# Substitutions in a minibinder against a sigma-70 family sigma factor

The starting design is an 86-residue minibinder that lays its second and third helices against a largely helical face of its target, a sigma-70 family RNA polymerase sigma factor from Bacillota. All structures and binding changes here are computed, not measured.

Target: MEDRELLQRILGGDKDAFAELVQRYYKNIYNLAYRMTGNREDSMDVTQEVLLRVYRAIRSFDPEKPFLPWVYRITWNICADRGRKIGRTPREDSIDDNEMESIKLRSQEPGPDRSYEKKELKEVLDSAIARLPEGYRELVVMFHVDGLSIKEISDITGMKDTVIKNRLYRGRQMMRKMLESGGITWTA

Starting design: MPRSREELEREIAELLEEAFELMGEDGEEARRTMERALERGEPFEEVATIMLAFLGNYDNPEPIRRRIKRIARRAMRLVEELQALR

Co-folded model of the target and the binder:
Amino acid sequence: MEDRELLQRILGGDKDAFAELVQRYYKNIYNLAYRMTGNREDSMDVTQEVLLRVYRAIRSFDPEKPFLPWVYRITWNICADRGRKIGRTPREDSIDDNEMESIKLRSQEPGPDRSYEKKELKEVLDSAIARLPEGYRELVVMFHVDGLSIKEISDITGMKDTVIKNRLYRGRQMMRKMLESGGITWTA
Amino acid sequence: MPRSREELEREIAELLEEAFELMGEDGEEARRTMERALERGEPFEEVATIMLAFLGNYDNPEPIRRRIKRIARRAMRLVEELQALR
């Protein structure tokens, strides 16, 4: 309701309305970007690029459509482009369960310490998310951290529901494996 | 005397620089983001508008947040003047 009114003010030339839009959505954009890029500097850069794209495209935006999913789609696309130009290493629509074991984990290394206090557990969880391969990490963040539905993720990413569900399942399995082994996983 | 486009852009950039300095490391990141957009050829007035809206809403502690909002309001009036030259 308020989004439509704000959008109409922007279309009517109200110069303060865009700043109000930024205030409403800045944290949503920043938080998603942070989860996808993993650091503050990249998240600020993505946030600015998203806002620029929104600023340019908002006059063409259909105010009857949901605004937040549109903003998330822009954020997703910018983050995917920054991660790699292709972002399209093989988008296997169906990955066999046995083949999941060969998926290379992006990681590095050395996890010698096994101490499991509360602080270290949080660091292990964050590290496990960051070690997921591209295409898995972003979905896990959108679904489990940001609370988006499968349908919303499908609309944002263009992926089919079945692909999203399979990747979420596999991503959870990879994380479970990392947590059970203390986070020591050699890349294949 | 009416200010030229170049004089307005310079004044806006000086106000933006003042805000970036108040924000420390976060300001340096914001400056790089603006510079990168300008290097891509994005129009100065659009980049400045986005940056001023971002800075005015960034989660800075007081009184820094209040000072930046004042800078942003002042700079935005110059952006409006710059846009009127078109």

On binder helix 3, I50 sits against target F18, L51, L52 and Y55, and A53 meets target V22. Helix 2 runs along a more polar stretch that includes target R40, E41, D45 and Q48.

## 1. D26R

Binder D26, on helix 2, forms a salt bridge with target R40. Predicted binding strength for D26R is higher than for the starting design, so this mutant becomes the running best.

R26 puts a like charge near target R40, which does not explain the gain. Elsewhere, binder Q83 acquires a hydrogen bond to target K15 that may contribute.

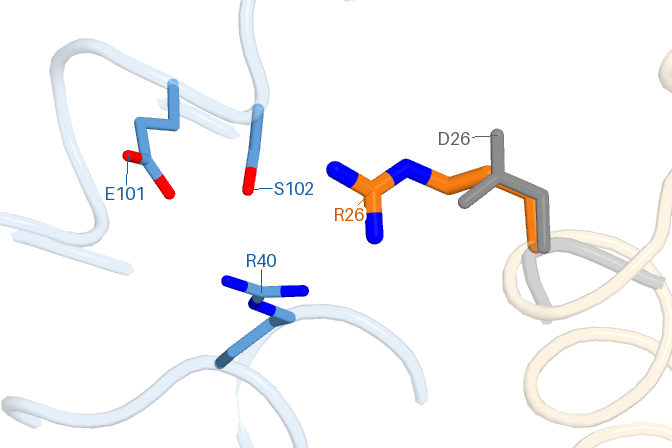
D26R, with the old binder overlaid on the new pose: old side chain in gray, new in orange, and target R40, E101 and S102 in blue. Only one of the repeated predictions is pictured each time, with dashes for its possible hydrogen bonds; the discussion ignores those that don't recur across predictions.

## 2. D59Q

Binder D59 lies in a loop and has no persistent contact with the target. D59Q comes out ahead in predicted binding and is carried forward.

Q59 only grazes target K27, while binder R36 gains packing and a salt bridge with target E41. The benefit may therefore be indirect.

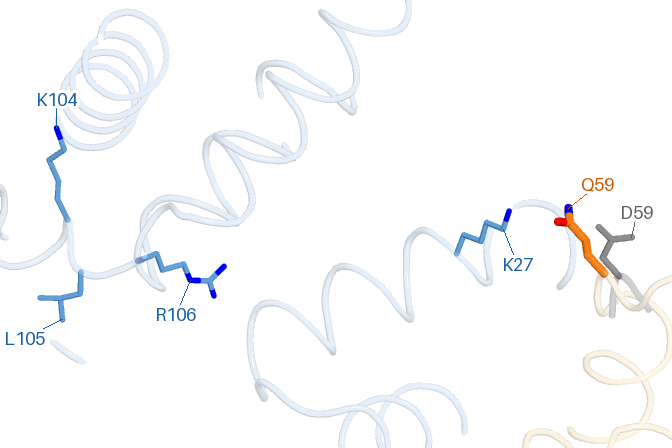
D59Q with target K27, K104, L105 and R106.

## 3. F54I

Binder F54, on helix 3, rests against target Y26. Relative to the running best, F54I raises the modelled affinity greatly, and it is retained.

I54 keeps the contact with target Y26 and adds target Q48 and L51. Binder T33 gains a backbone hydrogen bond with Q48, while binder I50 loses contact with that residue. A compact, branched side chain probably fits here better than a ring.

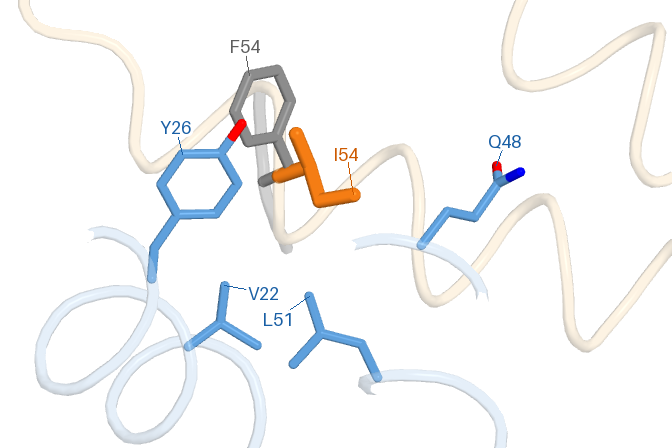
F54I among target V22, Y26, Q48 and L51.

## 4. E29I

In the running best, binder E29 on helix 2 lies against target R40 and M44 and forms a salt bridge with R40. The E29I mutant looks like a large step backward in predicted binding and is dropped.

I29 contacts target E41, M44 and D45 but cannot pair with R40. Binder R36 loses its bridge to target E41, and new bridges from binder E25 and R32 apparently do not compensate.

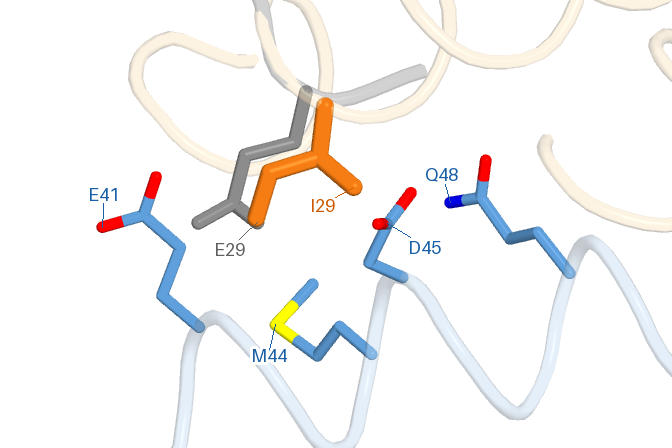
E29I near target E41, M44, D45 and Q48, with the old binder overlaid on the new pose.

## 5. E29R

E29R reverses the charge of the same binder glutamate, the partner of target R40. The predicted interface is much poorer than that of the running best, so E29 stays.

R29 still touches target M44 but brings positive charge close to R40. Both replacements remove the acid, which suggests that this position needs negative charge more than packing alone.

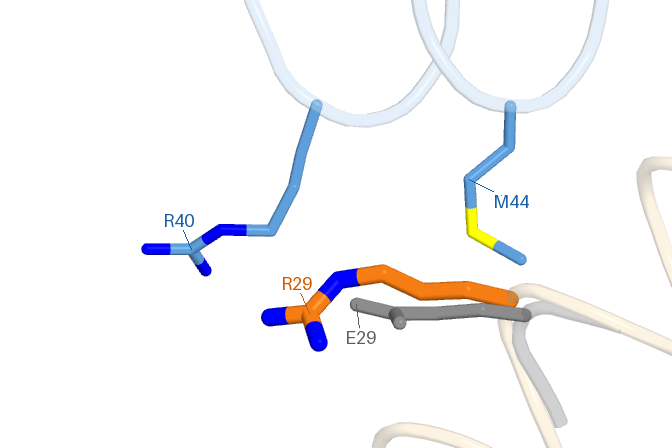
E29R beside target R40 and M44.

## 6. I54Y

Binder I54 contacts target Y26, Q48 and L51. Computed binding strength for I54Y is lower than for the running best, which keeps its isoleucine.

Of those partners, tyrosine retains only Y26, the residue that phenylalanine touched, and binder N57 loses its own contact with Y26. Both aromatic residues trail isoleucine, consistent with a preference for aliphatic shape over bulk.

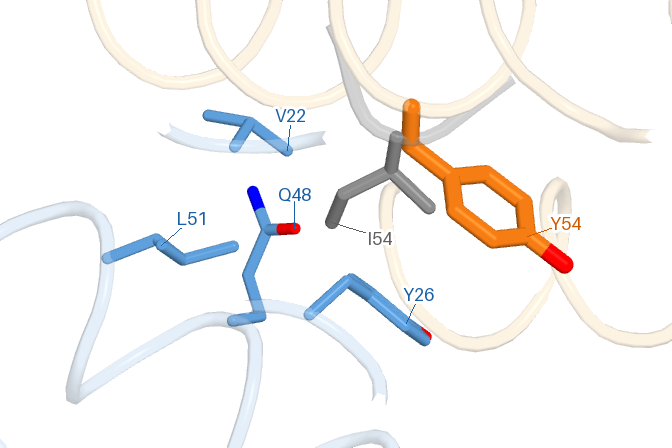
I54Y among target V22, Y26, Q48 and L51.

## 7. E46Y

Binder E46, on helix 3, lies against target Y55 and R56 and forms a salt bridge with R56. E46Y is a heavy loss for predicted binding and is discarded.

The mutant cannot be placed reliably on the target, so its contacts are unknown. Losing the charge pair, adding a bulky ring, or both could be responsible.

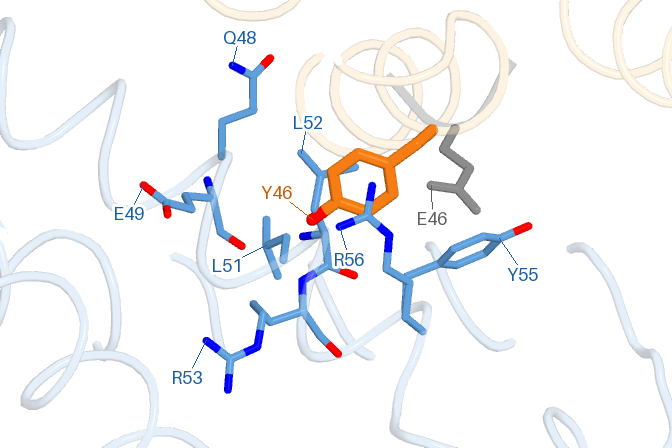
E46Y overlaid on the earlier design's pose, with target residues including L52, Y55 and R56.

## 8. A37L

Binder A37, on helix 2, makes only glancing contact with target Q48. A37L lowers the expected affinity relative to the running best and is not kept.

L37 presses against Q48, and binder T33 exchanges its packing and backbone hydrogen bond with that glutamine for a different hydrogen bond. Leucine may crowd this part of the interface.

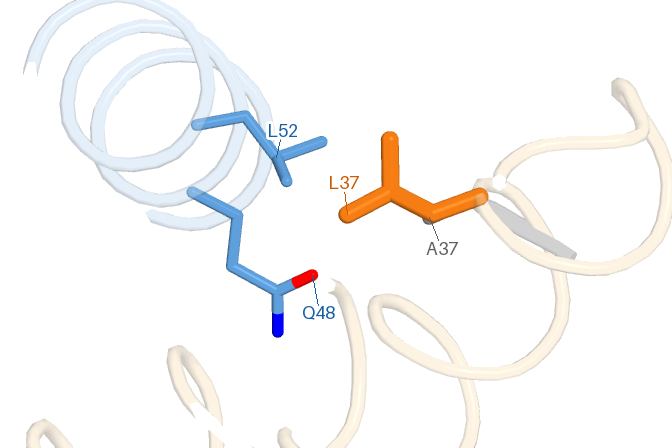
A37L beside target Q48 and L52.

## 9. N57L

Binder N57, on helix 3, sits against target Q23 and Y26. In the predictions, N57L looks like a major setback, and the asparagine remains.

Leucine touches the same residues, while the backbone hydrogen bond between binder T33 and target Q48 disappears. These contacts do not account for so large a drop, although a polar amide may suit these neighbours better.

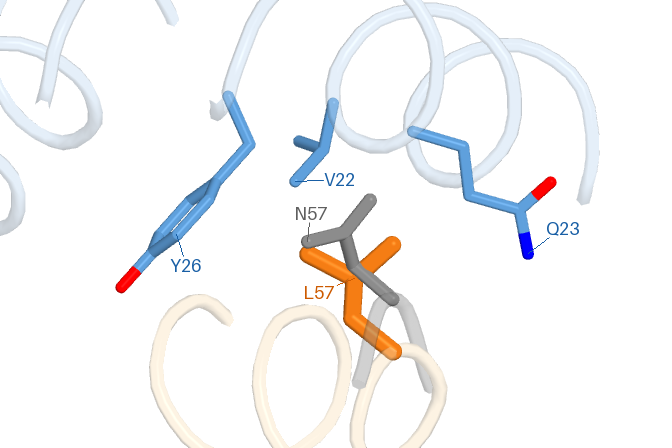
N57L with target V22, Q23 and Y26.

## 10. Y58L

Binder Y58, in a loop, brushes target Y26 and M44. The predicted interface for Y58L is about as good as that of the running best, which is unchanged.

L58 settles against target M44 as binder E29 loses contact with it. Other gains and losses, including a new salt bridge from binder R32 to target E41, appear to cancel.

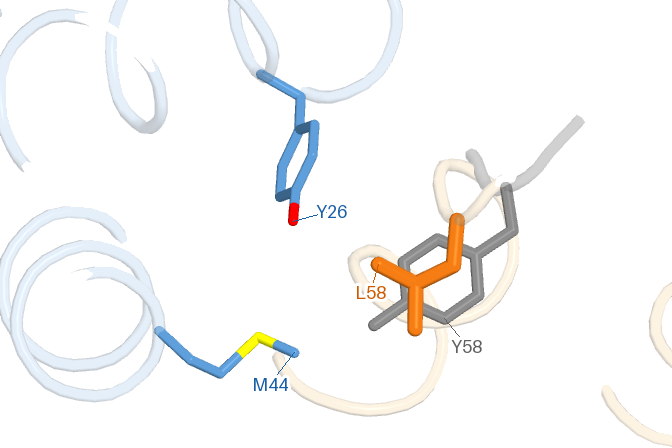
Y58L beside target Y26 and M44.

## 11. A37T

A37T places a small polar side chain where the binder's alanine grazes target Q48. Modelled binding strength seems level with the running best, so the substitution is not adopted.

T37 contacts Q48 and hydrogen-bonds to it, while binder T33 loses its backbone bond with the same residue. One bond may simply offset the other.

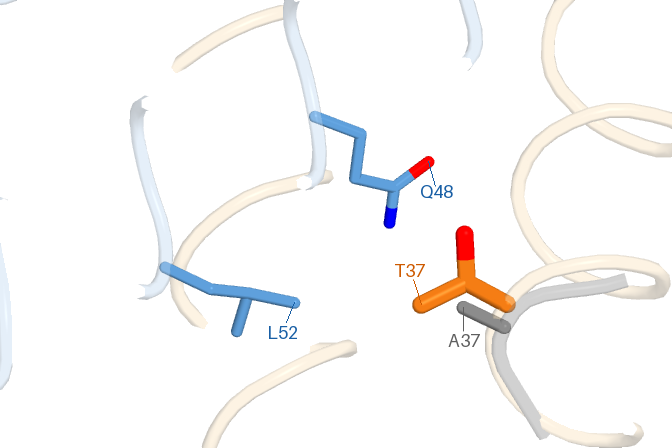
A37T with target Q48 and L52.

## 12. T33L

Binder T33, on helix 2, touches target M44 and Q48 and shares a backbone hydrogen bond with Q48. T33L is roughly neutral for predicted binding and is left out.

L33 preserves these interactions and also reaches target D45. The backbone bond does not require threonine's hydroxyl, which probably explains the tolerance.

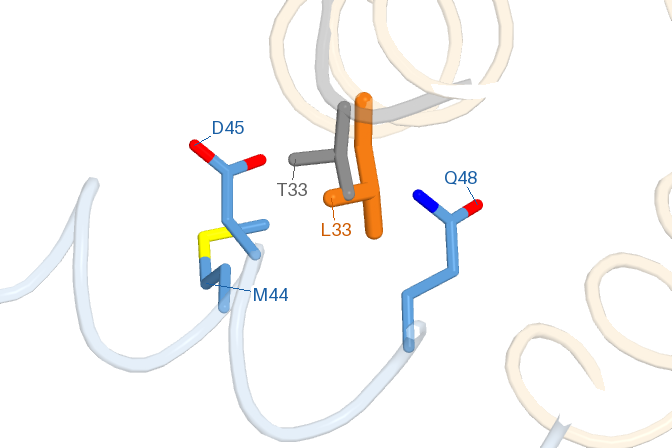
T33L near target M44, D45 and Q48.

## 13. Y58F

Y58F removes the hydroxyl from the binder tyrosine that skims target Y26 and M44. Predicted affinity is neither appreciably raised nor lowered, and Y58 stays.

F58 makes the same faint contacts, although binder E29 loses its packing against target R40 and M44. The hydroxyl seems to contribute little.

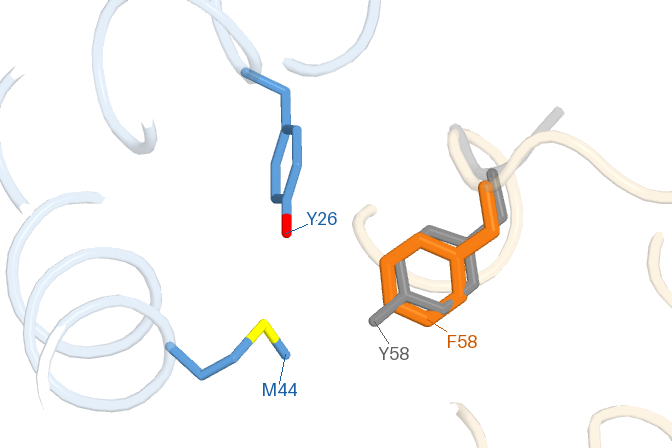
Y58F with target Y26 and M44.

## 14. A30L

Binder A30, on helix 2, just reaches target M44. The A30L mutant looks essentially unchanged in computed binding and is not carried forward.

L30 rests more fully on M44 without altering contacts elsewhere. There appears to be room for a larger side chain but little reward for one.

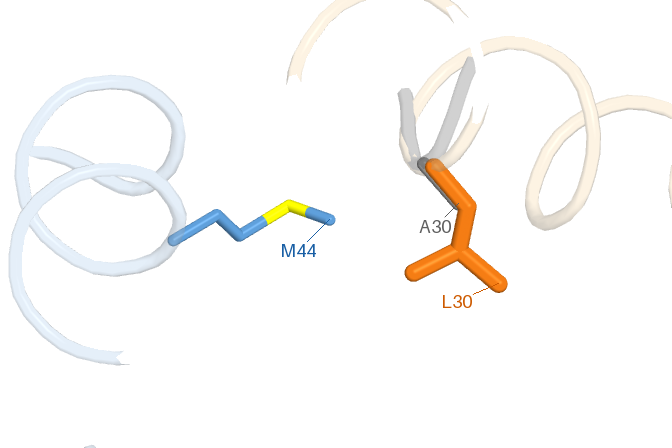
A30L beside target M44.

## 15. A37S

A37S adds a hydroxyl to the binder alanine that lightly touches target Q48. The modelled interface is about equal to that of the running best, so A37 remains.

S37 brushes target Q48 and L52. Binder I50 gains contact with Q48, and binder T33 loses its backbone bond there, evidently at little cost. With serine and threonine tolerated but leucine disfavoured, size is the likely constraint.

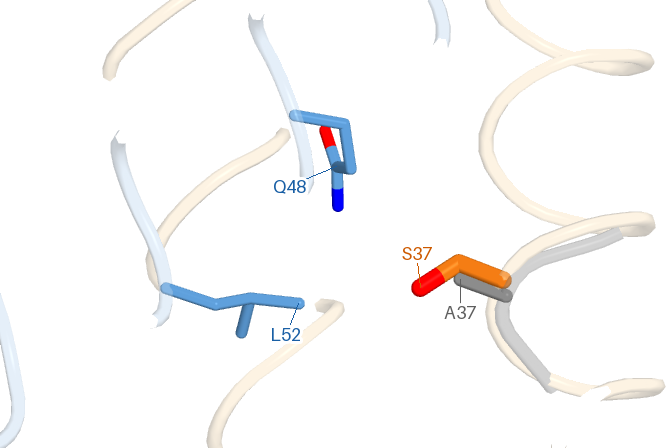
A37S near target Q48 and L52.

## Overall best design

The best design is D26R/F54I/D59Q. It is predicted to bind far better than the starting design, and its interface is modelled with confidence.

Final sequence: MPRSREELEREIAELLEEAFELMGERGEEARRTMERALERGEPFEEVATIMLAILGNYQNPEPIRRRIKRIARRAMRLVEELQALR

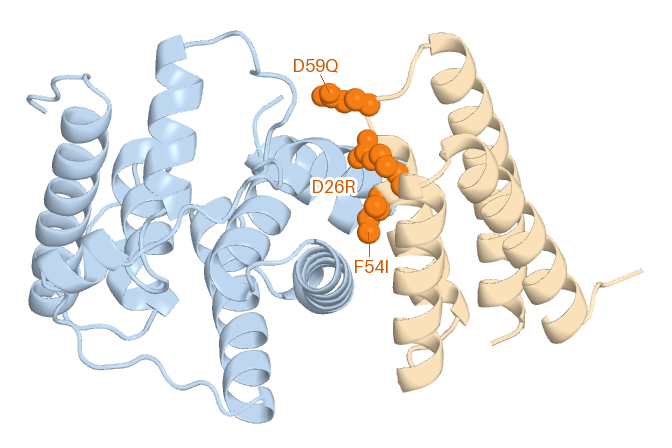
The final complex, with the target in pale blue, the binder in pale orange and the D26R/F54I/D59Q side chains as orange spheres.

## What this target wants from a binder

The predictions favour a hydrophobic centre on binder helix 3, with I50 against target F18, L51, L52 and Y55, and a branched aliphatic I54 against target Y26, Q48 and L51. Around it they favour binder acids facing target arginines, E29 with R40 and E46 with R56, and asparagine at binder position 57. Binder R26 and Q59 are preferred to aspartates, though their direct contacts do not show why.

The changes to avoid in the binder are an aromatic ring at 54, loss of the acid at 29, tyrosine at 46, and leucine at 57 or 37, the latter position being best kept small. Positions 30, 33 and 58 tolerate the substitutions tried, but extra hydrophobic contact there brings no predicted gain.